# Fitting a minibinder to a lytic transglycosylase

A surface that mixes oily side chains, exposed backbone and charged groups poses an awkward problem: a binder must cover the greasy parts while replacing the hydrogen bonds that water offered the rest. This site, on the catalytic lytic transglycosylase of *Thermovibrio ammonificans*, had all three. Every binding effect and structure described here came from computer prediction, not from a bench experiment.

Target sequence: MLLLLTSLLAGFPSASALTLKEAVALCPVPYAVMWAISKAEVGRAGYPYVIRINSPVRVEIPWLRKLGENSYDCKSYELCVYTARELIKRGFRNIDLGPFQINYAVHRFPPEKAFLLPESYLKACQILVNKVKKHGWSWEGIATYHSTTPKYNRQYALKLQRILSGLEKKGSSR

Starting binder: MTIAELFRRAARLGQRRLNAVLRRRGPAAARRFLAQHNLVMADFQQPIDAGEEDREATEEEVRAVLRAVRRLR

This is the structural model for those sequences.
């Protein structure tokens, strides 16, 4: 009993867990821009528990709810982490995880963090800052979060702008 | 106005204020202002996360949010 308690205490991380308020304050990107990226990547269905599988071969995952062609609602933190780990173990490393759809093959960001909103937010912010440093603070530069290919970059930039401006058209006309 | 319209208006107001802070007080003050504005926006996000973005914001909600943004230094 005493050795078991000592093991649990030694292996447990202290209260250093990142809060959403801390992540948001640390991010040098306006919150509305980060919010628009999440909406462009995930939308409402399944949020924040979404996995996209970018394999050229279809992968069937019977315990998940299908959202789109390659997107799945993994329902809970625990099931999302389990599913992401199983996909990685089976060699499906090209997967997008959580509320900001962070690609595992590219970033090797742990699934345990990718499905925690504060950790995912801060990581996505770091990715975006690095992209914007390279490509400029513009809608095209921000859209390199998704793609540097001109066609897909322009489509994503327009999507972000529509997300941020959509209700102004209704308010302006009244 | 809807909750989503209020969110977008608060974001635009904060951006105008941020640009002014950067010009008048420099990048360190602008970074601190940005952090405070992000916190206000994140606190306002809860109704949007609950799927209430099309609900009409109450007069109290509009005043509270816009006042919080205007008070930032």
């Amino acid at each position: 009993m005493l050795l078991l308690l000592t093991s649990l205490l030694a292996g447990f991380p202290s209260a250093s867990a990142l809060t959403l308020k801390e992540a948001v304050a640390l991010c040098p990107v306006p919150y509305a821009v980060m919010w628009a990226i999440s909406k462009a990547e995930v939308g409402r269905a399944g949020y924040p528990y979404v996995i996209r599988i970018n394999s050229p071969v279809r992968v069937e995952i019977p315990w998940l709810r299908k959202l789109g062609e390659n997107s799945y609602d993994c329902k809970s933190y625990e099931l999302c982490v389990y599913t992401a780990r199983e996909l990685i173990k089976r060699g499906f490393r090209n997967i997008d995880l959580g509320p900001f759809q962070i690609n595992y093959a590219v970033h090797r960001f742990p699934p345990e963090k990718a499905f925690l909103l504060p950790e995912s937010y801060l990581k996505a912010c770091q990715i975006l800052v690095n992209k914007v440093k390279k490509h400029g603070w513009s809608w095209e530069g921000i859209a390199t979060y998704h793609s540097t290919t001109p066609k897909y970059n322009r489509q994503y930039a327009l999507k972000l702008q529509r997300i941020l401006s959509g209700l102004e058209k209704k308010g302006s006309s009244r | 106005m809807t909750i989503a319209e209020l969110f977008r208006r608060a974001a635009r107001l904060g951006q105008r204020r941020l640009n002014a802070v950067l010009r008048r007080r420099g990048p360190a003050a602008a970074r601190r202002f940005l952090a405070q504005h992000n916190l206000v926006m994140a606190d306002f996000q809860q109704p949007i996360d609950a799927g209430e973005e099309d609900r009409e914001a109450t007069e109290e909600e509009v005043r509270a949010v816009l006042r919080a943004v205007r008070r930032l230094r």

The 73-residue binder met the target mainly through its first two helices. A script chose the substitutions, and each variant was compared with the parent sequence, the best design up to that point.

## 1. Ala11Glu + Leu34Phe + Ala42Val + Asp43Ser

Binder Leu34 lay against target Pro28 and Pro30, and Ala42 against target Val24 and Tyr31. Ala11 and Asp43 grazed target Ala32 and Lys21, respectively. The variant was a far poorer predicted binder, with no reliable placement. Crowding was plausible, since three side chains grew, but none could be singled out.

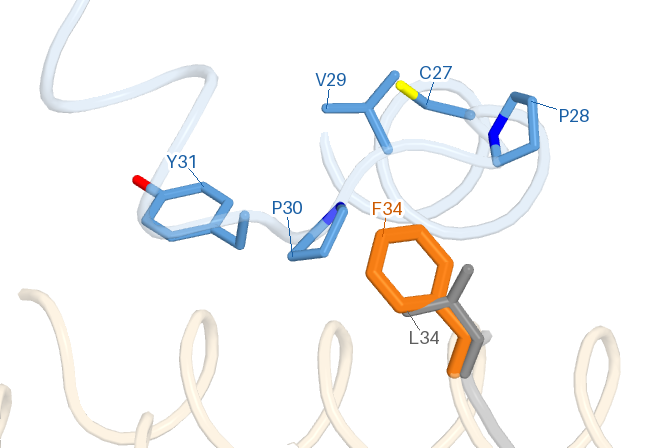
Leu34Phe overlaid on the parent's pose near target Pro28 and Pro30, with the old side chain gray, the new one orange and target residues blue. The close-ups each come from a single predicted structure, whose polar contacts are dashed; the text counts only contacts that most of the models share.

## 2. Thr2Val + Ala35Ile + Ile48Leu + Glu53Pro

Binder Thr2 had no lasting contact, Ala35 rested on target Ala25, Ile48 brushed target Trp35, and Glu53 formed a salt bridge with target Arg44. The set was predicted to be tolerated, without displacing the parent sequence. Ile35 still met Ala25 and Leu48 made only glancing contacts. The pose shifted, and the salt bridge and some hydrogen bonds to the target backbone disappeared, suggesting these were dispensable here.

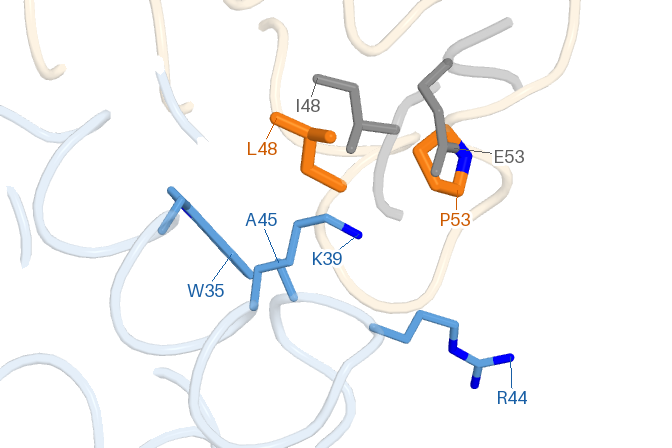
Ile48Leu and Glu53Pro with target Trp35, Lys39, Arg44 and Ala45.

## 3. Ala11Arg + Asn38Ser + Leu39Phe + Gln45Arg

Binder Asn38 hydrogen-bonded to the backbone of target Val24, Cys27, Val29 and Tyr31. Leu39 covered target Lys21 and Ala25, Gln45 leaned on Tyr31, and Ala11 skimmed Ala32. These substitutions were predicted to weaken binding severely, leaving no convincing pose. Serine was probably too short to replace the amide, though the other changes could have contributed.

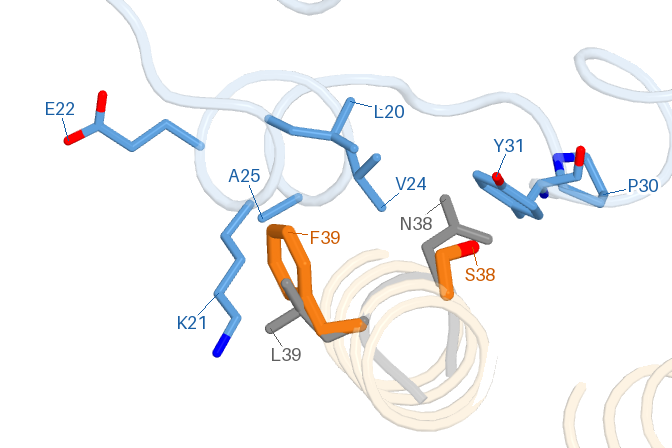
Asn38Ser and Leu39Phe overlaid on the parent's pose near target Lys21, Val24, Ala25 and Tyr31.

## 4. Arg8Ile + Arg31Asn

Both binder arginines donated hydrogen bonds to the target backbone, Arg8 at Ile163 and Arg31 at Ala25 and Leu26. Replacing them was predicted to be highly damaging, and the binder's position became uncertain. Isoleucine's side chain cannot hydrogen-bond and asparagine has less reach, so either change might have been responsible.

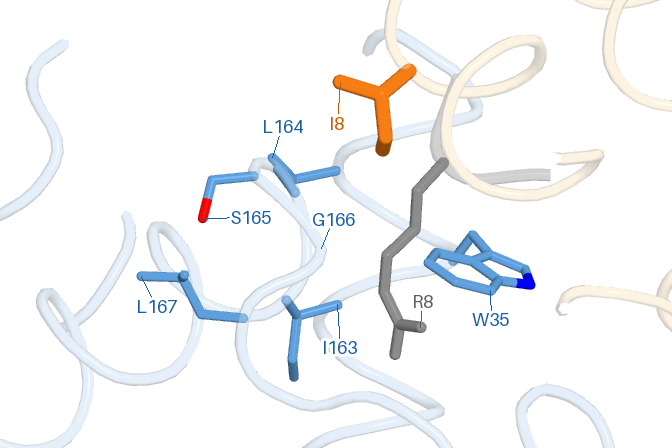
Arg8Ile beside target Ile163 and Leu164.

## 5. Asn38Ala

This substitution removed the binder amide that gripped the target backbone between Val24 and Tyr31. Predicted binding diminished sharply, and no trustworthy complex emerged. An amide both donates and accepts hydrogen bonds, and a methyl group likely left that backbone without partners.

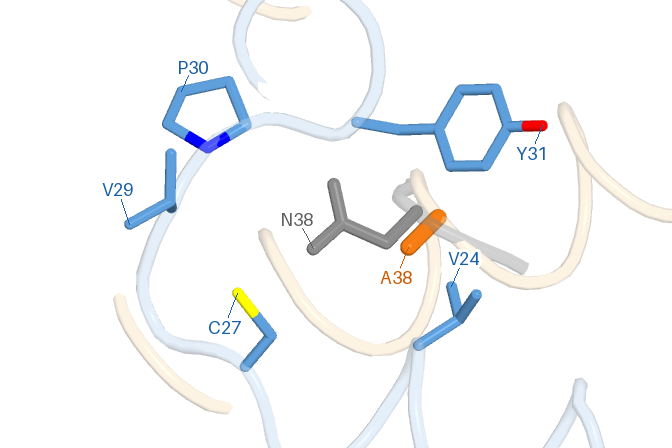
Asn38Ala overlaid on the parent's pose with target Val24, Cys27, Val29, Pro30 and Tyr31.

## 6. Leu34Ala

Binder Leu34 sat against the rings of target Pro28 and Pro30. The alanine variant was a much poorer predicted binder and could not be docked with confidence. Proline rings offer a nonpolar surface, which alanine was presumably too small to cover.

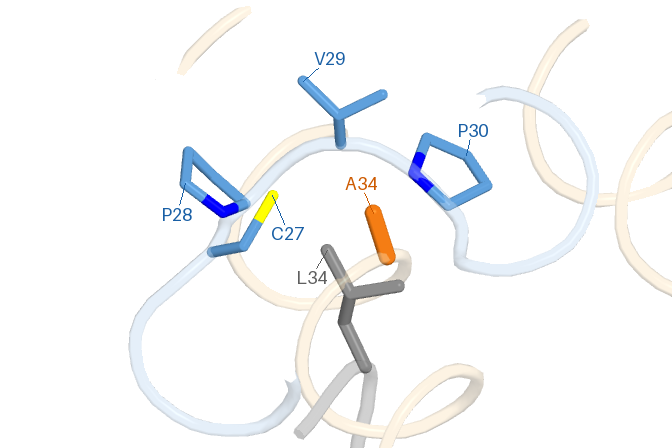
Leu34Ala near target Pro28, Val29 and Pro30.

## 7. Ala4Leu + Asn19Asp + Ala28Glu + Ile48Thr

Of these binder residues, only Ile48 regularly touched the target, lightly, at Trp35. The combination was predicted to strengthen binding and became the parent sequence. In a shifted pose, Leu4 and Glu53 reached target Trp35, while Thr48 gained a backbone-mediated hydrogen bond with target Arg44. Asp19 and Glu28 stayed clear. Better coverage of the tryptophan may have offset hydrogen bonds lost by binder Arg31 and Asn38, although no substitution was isolated.

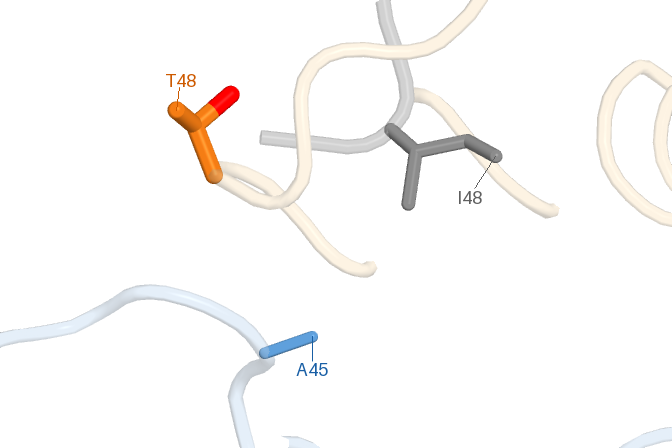
Ile48Thr near target Ala45, with the old binder overlaid on the new pose.

## 8. Arg12Leu + Arg16Leu + Leu34Ser + Ala35Pro

Binder Arg12 grazed target Leu164 and Ser165, Arg16 had no regular partner, Leu34 covered the target prolines, and Ala35 brushed Ala25. The set was predicted to weaken binding drastically, with no dependable pose. Serine shortened Leu34 much as alanine had, and proline may also have distorted the second helix.

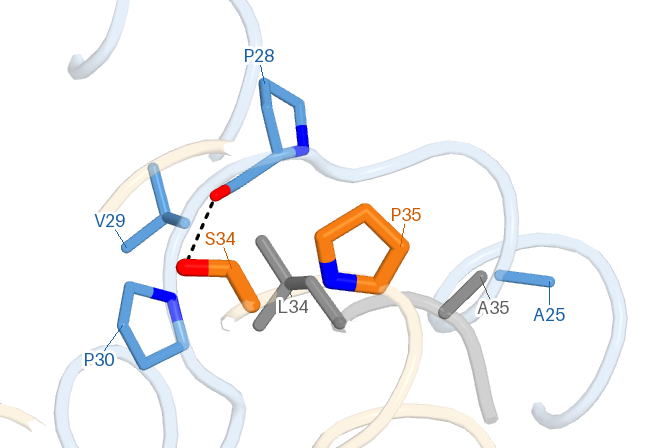
Leu34Ser and Ala35Pro with target Ala25, Pro28, Val29 and Pro30.

## 9. Glu5Asp + Gln46Pro

Binder Glu5 made no persistent contact, and Gln46 just reached target Leu20. The pair was predicted to be advantageous, and both were carried forward. Asp5 remained off the interface, Pro46 skimmed target Tyr31, and neighboring Pro47 settled onto target Leu20. The new proline may have reshaped the end of the helix, but its effect was not separated from Asp5's.

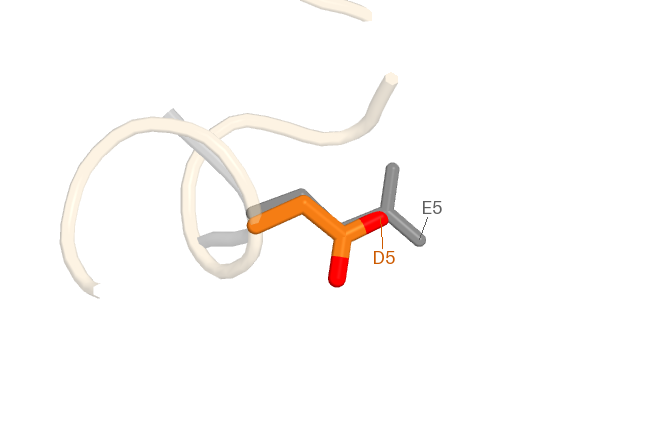
Glu5Asp, with no target residue close enough to be drawn.

## 10. Leu39Arg + Glu53Tyr

Binder Leu39 lay across target Lys21 and Ala25, while Glu53 now touched target Trp35 and paired with target Lys39. The result was a far poorer predicted binder, lacking a credible pose. Arginine beside Lys21 might have been repelled, and tyrosine could not preserve the salt bridge.

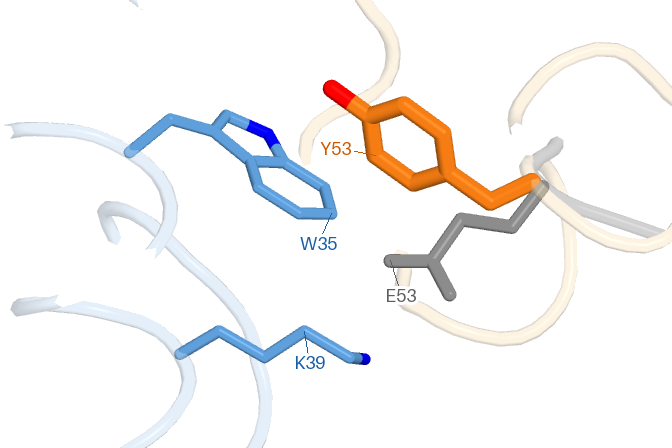
Glu53Tyr overlaid on the parent's pose beside target Trp35 and Lys39.

## 11. Leu72Ala

Leu72, near the binder's C-terminus, had no consistent target contact. Shortening it was predicted to diminish binding. Ala72 was also off the interface, yet binder Pro47 left target Leu20 and Leu117, while Asp49 gained a salt bridge with target Arg44. Local contacts did not explain this, though an effect on the binder's fold was possible.

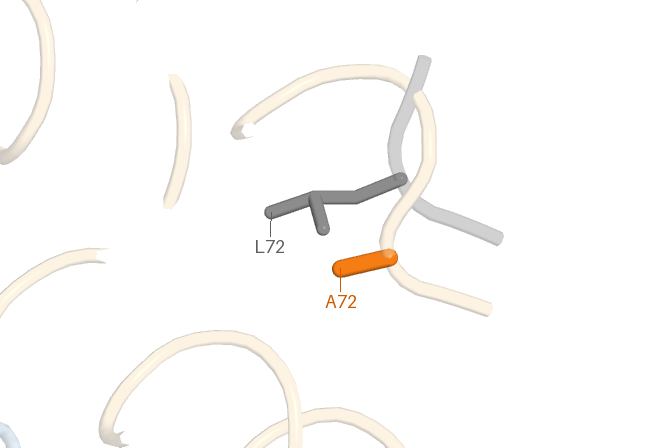
Leu72Ala, with no target residue within drawing range.

## 12. Ala11Leu

Binder Ala11, in the first helix, only just met target Ala32. Leucine was predicted to be very damaging. It contacted target Ala32 and Leu164, but binder Asn38 lost its hydrogen bond to target Cys27, and Leu39 came off Ala25. The extra bulk may have wedged the surfaces apart.

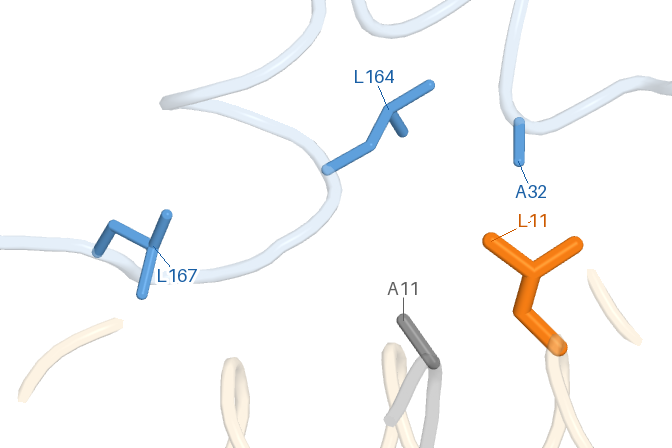
Ala11Leu among target Ala32, Leu164 and Leu167.

## 13. Pro47Phe

Binder Pro47 rested on target Leu20 and Leu117. The phenylalanine variant was a better predicted binder and became the parent sequence. Phe47 itself made no lasting target contact. Instead, binder Gln45 met target Leu20, Ala42 reached Lys21, and Arg31 regained its hydrogen bond to Ala25, despite some losses around Gln45 and Thr48. Removing a proline perhaps let the helix seat better.

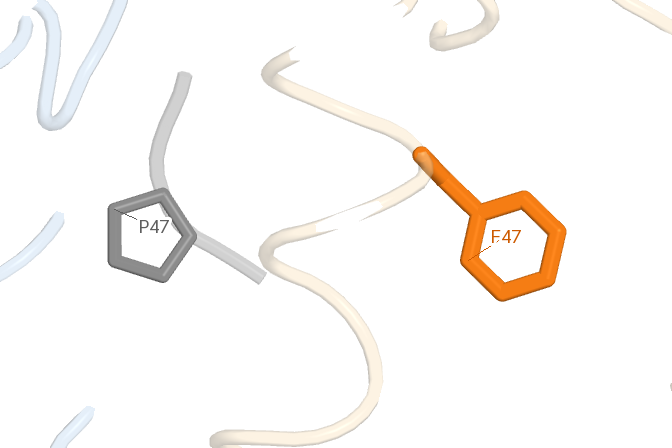
Pro47Phe, with the old binder overlaid on the new pose and no target residue near enough to show.

## 14. Ala42Gly + Glu53Ser

Binder Ala42 nestled against target Lys21, Val24 and Tyr31, and Glu53 engaged target Trp35 and Lys39. The pair was predicted to weaken binding greatly. Gly42 merely brushed Tyr31, Ser53 lost contact, and the pose moved, pulling binder Arg31 away. Since Glu53 had been replaceable in an earlier background, the helix-loosening glycine was the likelier, though unproven, cause.

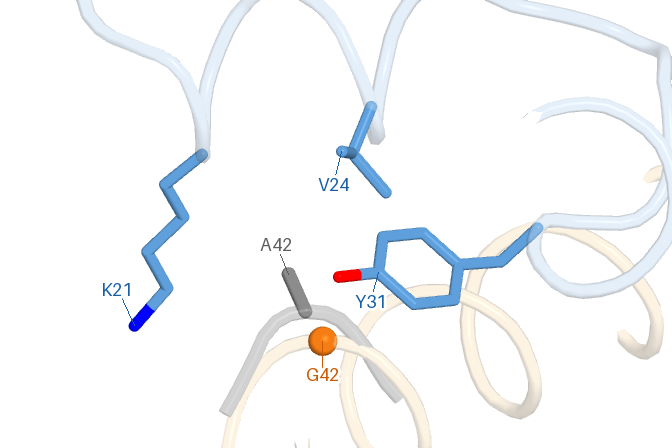
Ala42Gly with target Lys21, Val24 and Tyr31.

## 15. Ala11Leu + Asp54Gln

Binder Ala11 still grazed target Ala32, and Asp54 had no stable target partner. Predicted binding diminished steeply. Leu11 pressed on Ala32 and Gln54 stayed away, while binder Asn38 lost its hydrogen bond to target Val24. As with Ala11Leu alone, this suggested too little room at position 11.

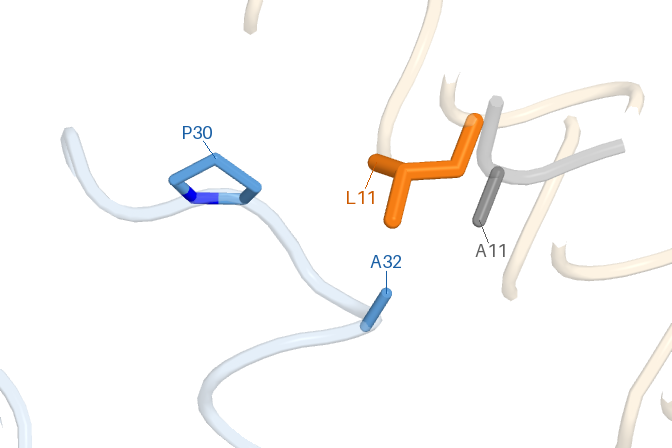
Ala11Leu near target Pro30 and Ala32.

## What the predictions favor at this site

Variant 13 was the best design, a far better predicted binder than the start, with a confidently modelled interface. It carried Ala4Leu + Glu5Asp + Asn19Asp + Ala28Glu + Gln46Pro + Pro47Phe + Ile48Thr.

Final binder: MTILDLFRRAARLGQRRLDAVLRRRGPEAARRFLAQHNLVMADFQPFTDAGEEDREATEEEVRAVLRAVRRLR

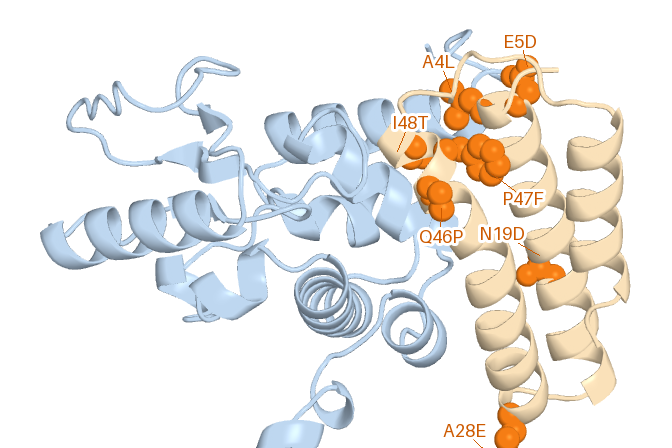
The final complex, with the target pale blue, the binder pale orange and side chains that differ from the start as orange spheres.

The predictions most clearly favored two residues in the binder's second helix: an amide at position 38 to satisfy the target backbone between Val24 and Tyr31, and a leucine-sized hydrophobe at 34 to cover the target prolines. They also favored keeping alanine at binder position 11.

Combined substitutions gave less direct support for long hydrogen-bond donors at binder positions 8 and 31, leucine at 39 and alanine at 42. In the final model, binder Leu4, Phe7, Thr48 and Glu53 surrounded target Trp35, while Asp43 and Glu53 paired with target Lys21 and Lys39.

The binder's edge, around positions 46 to 48, accepted change most productively. The predictions argued against shrinking Leu34 or Asn38, enlarging Ala11, or assuming that a residue off the interface, such as Leu72, could be trimmed freely.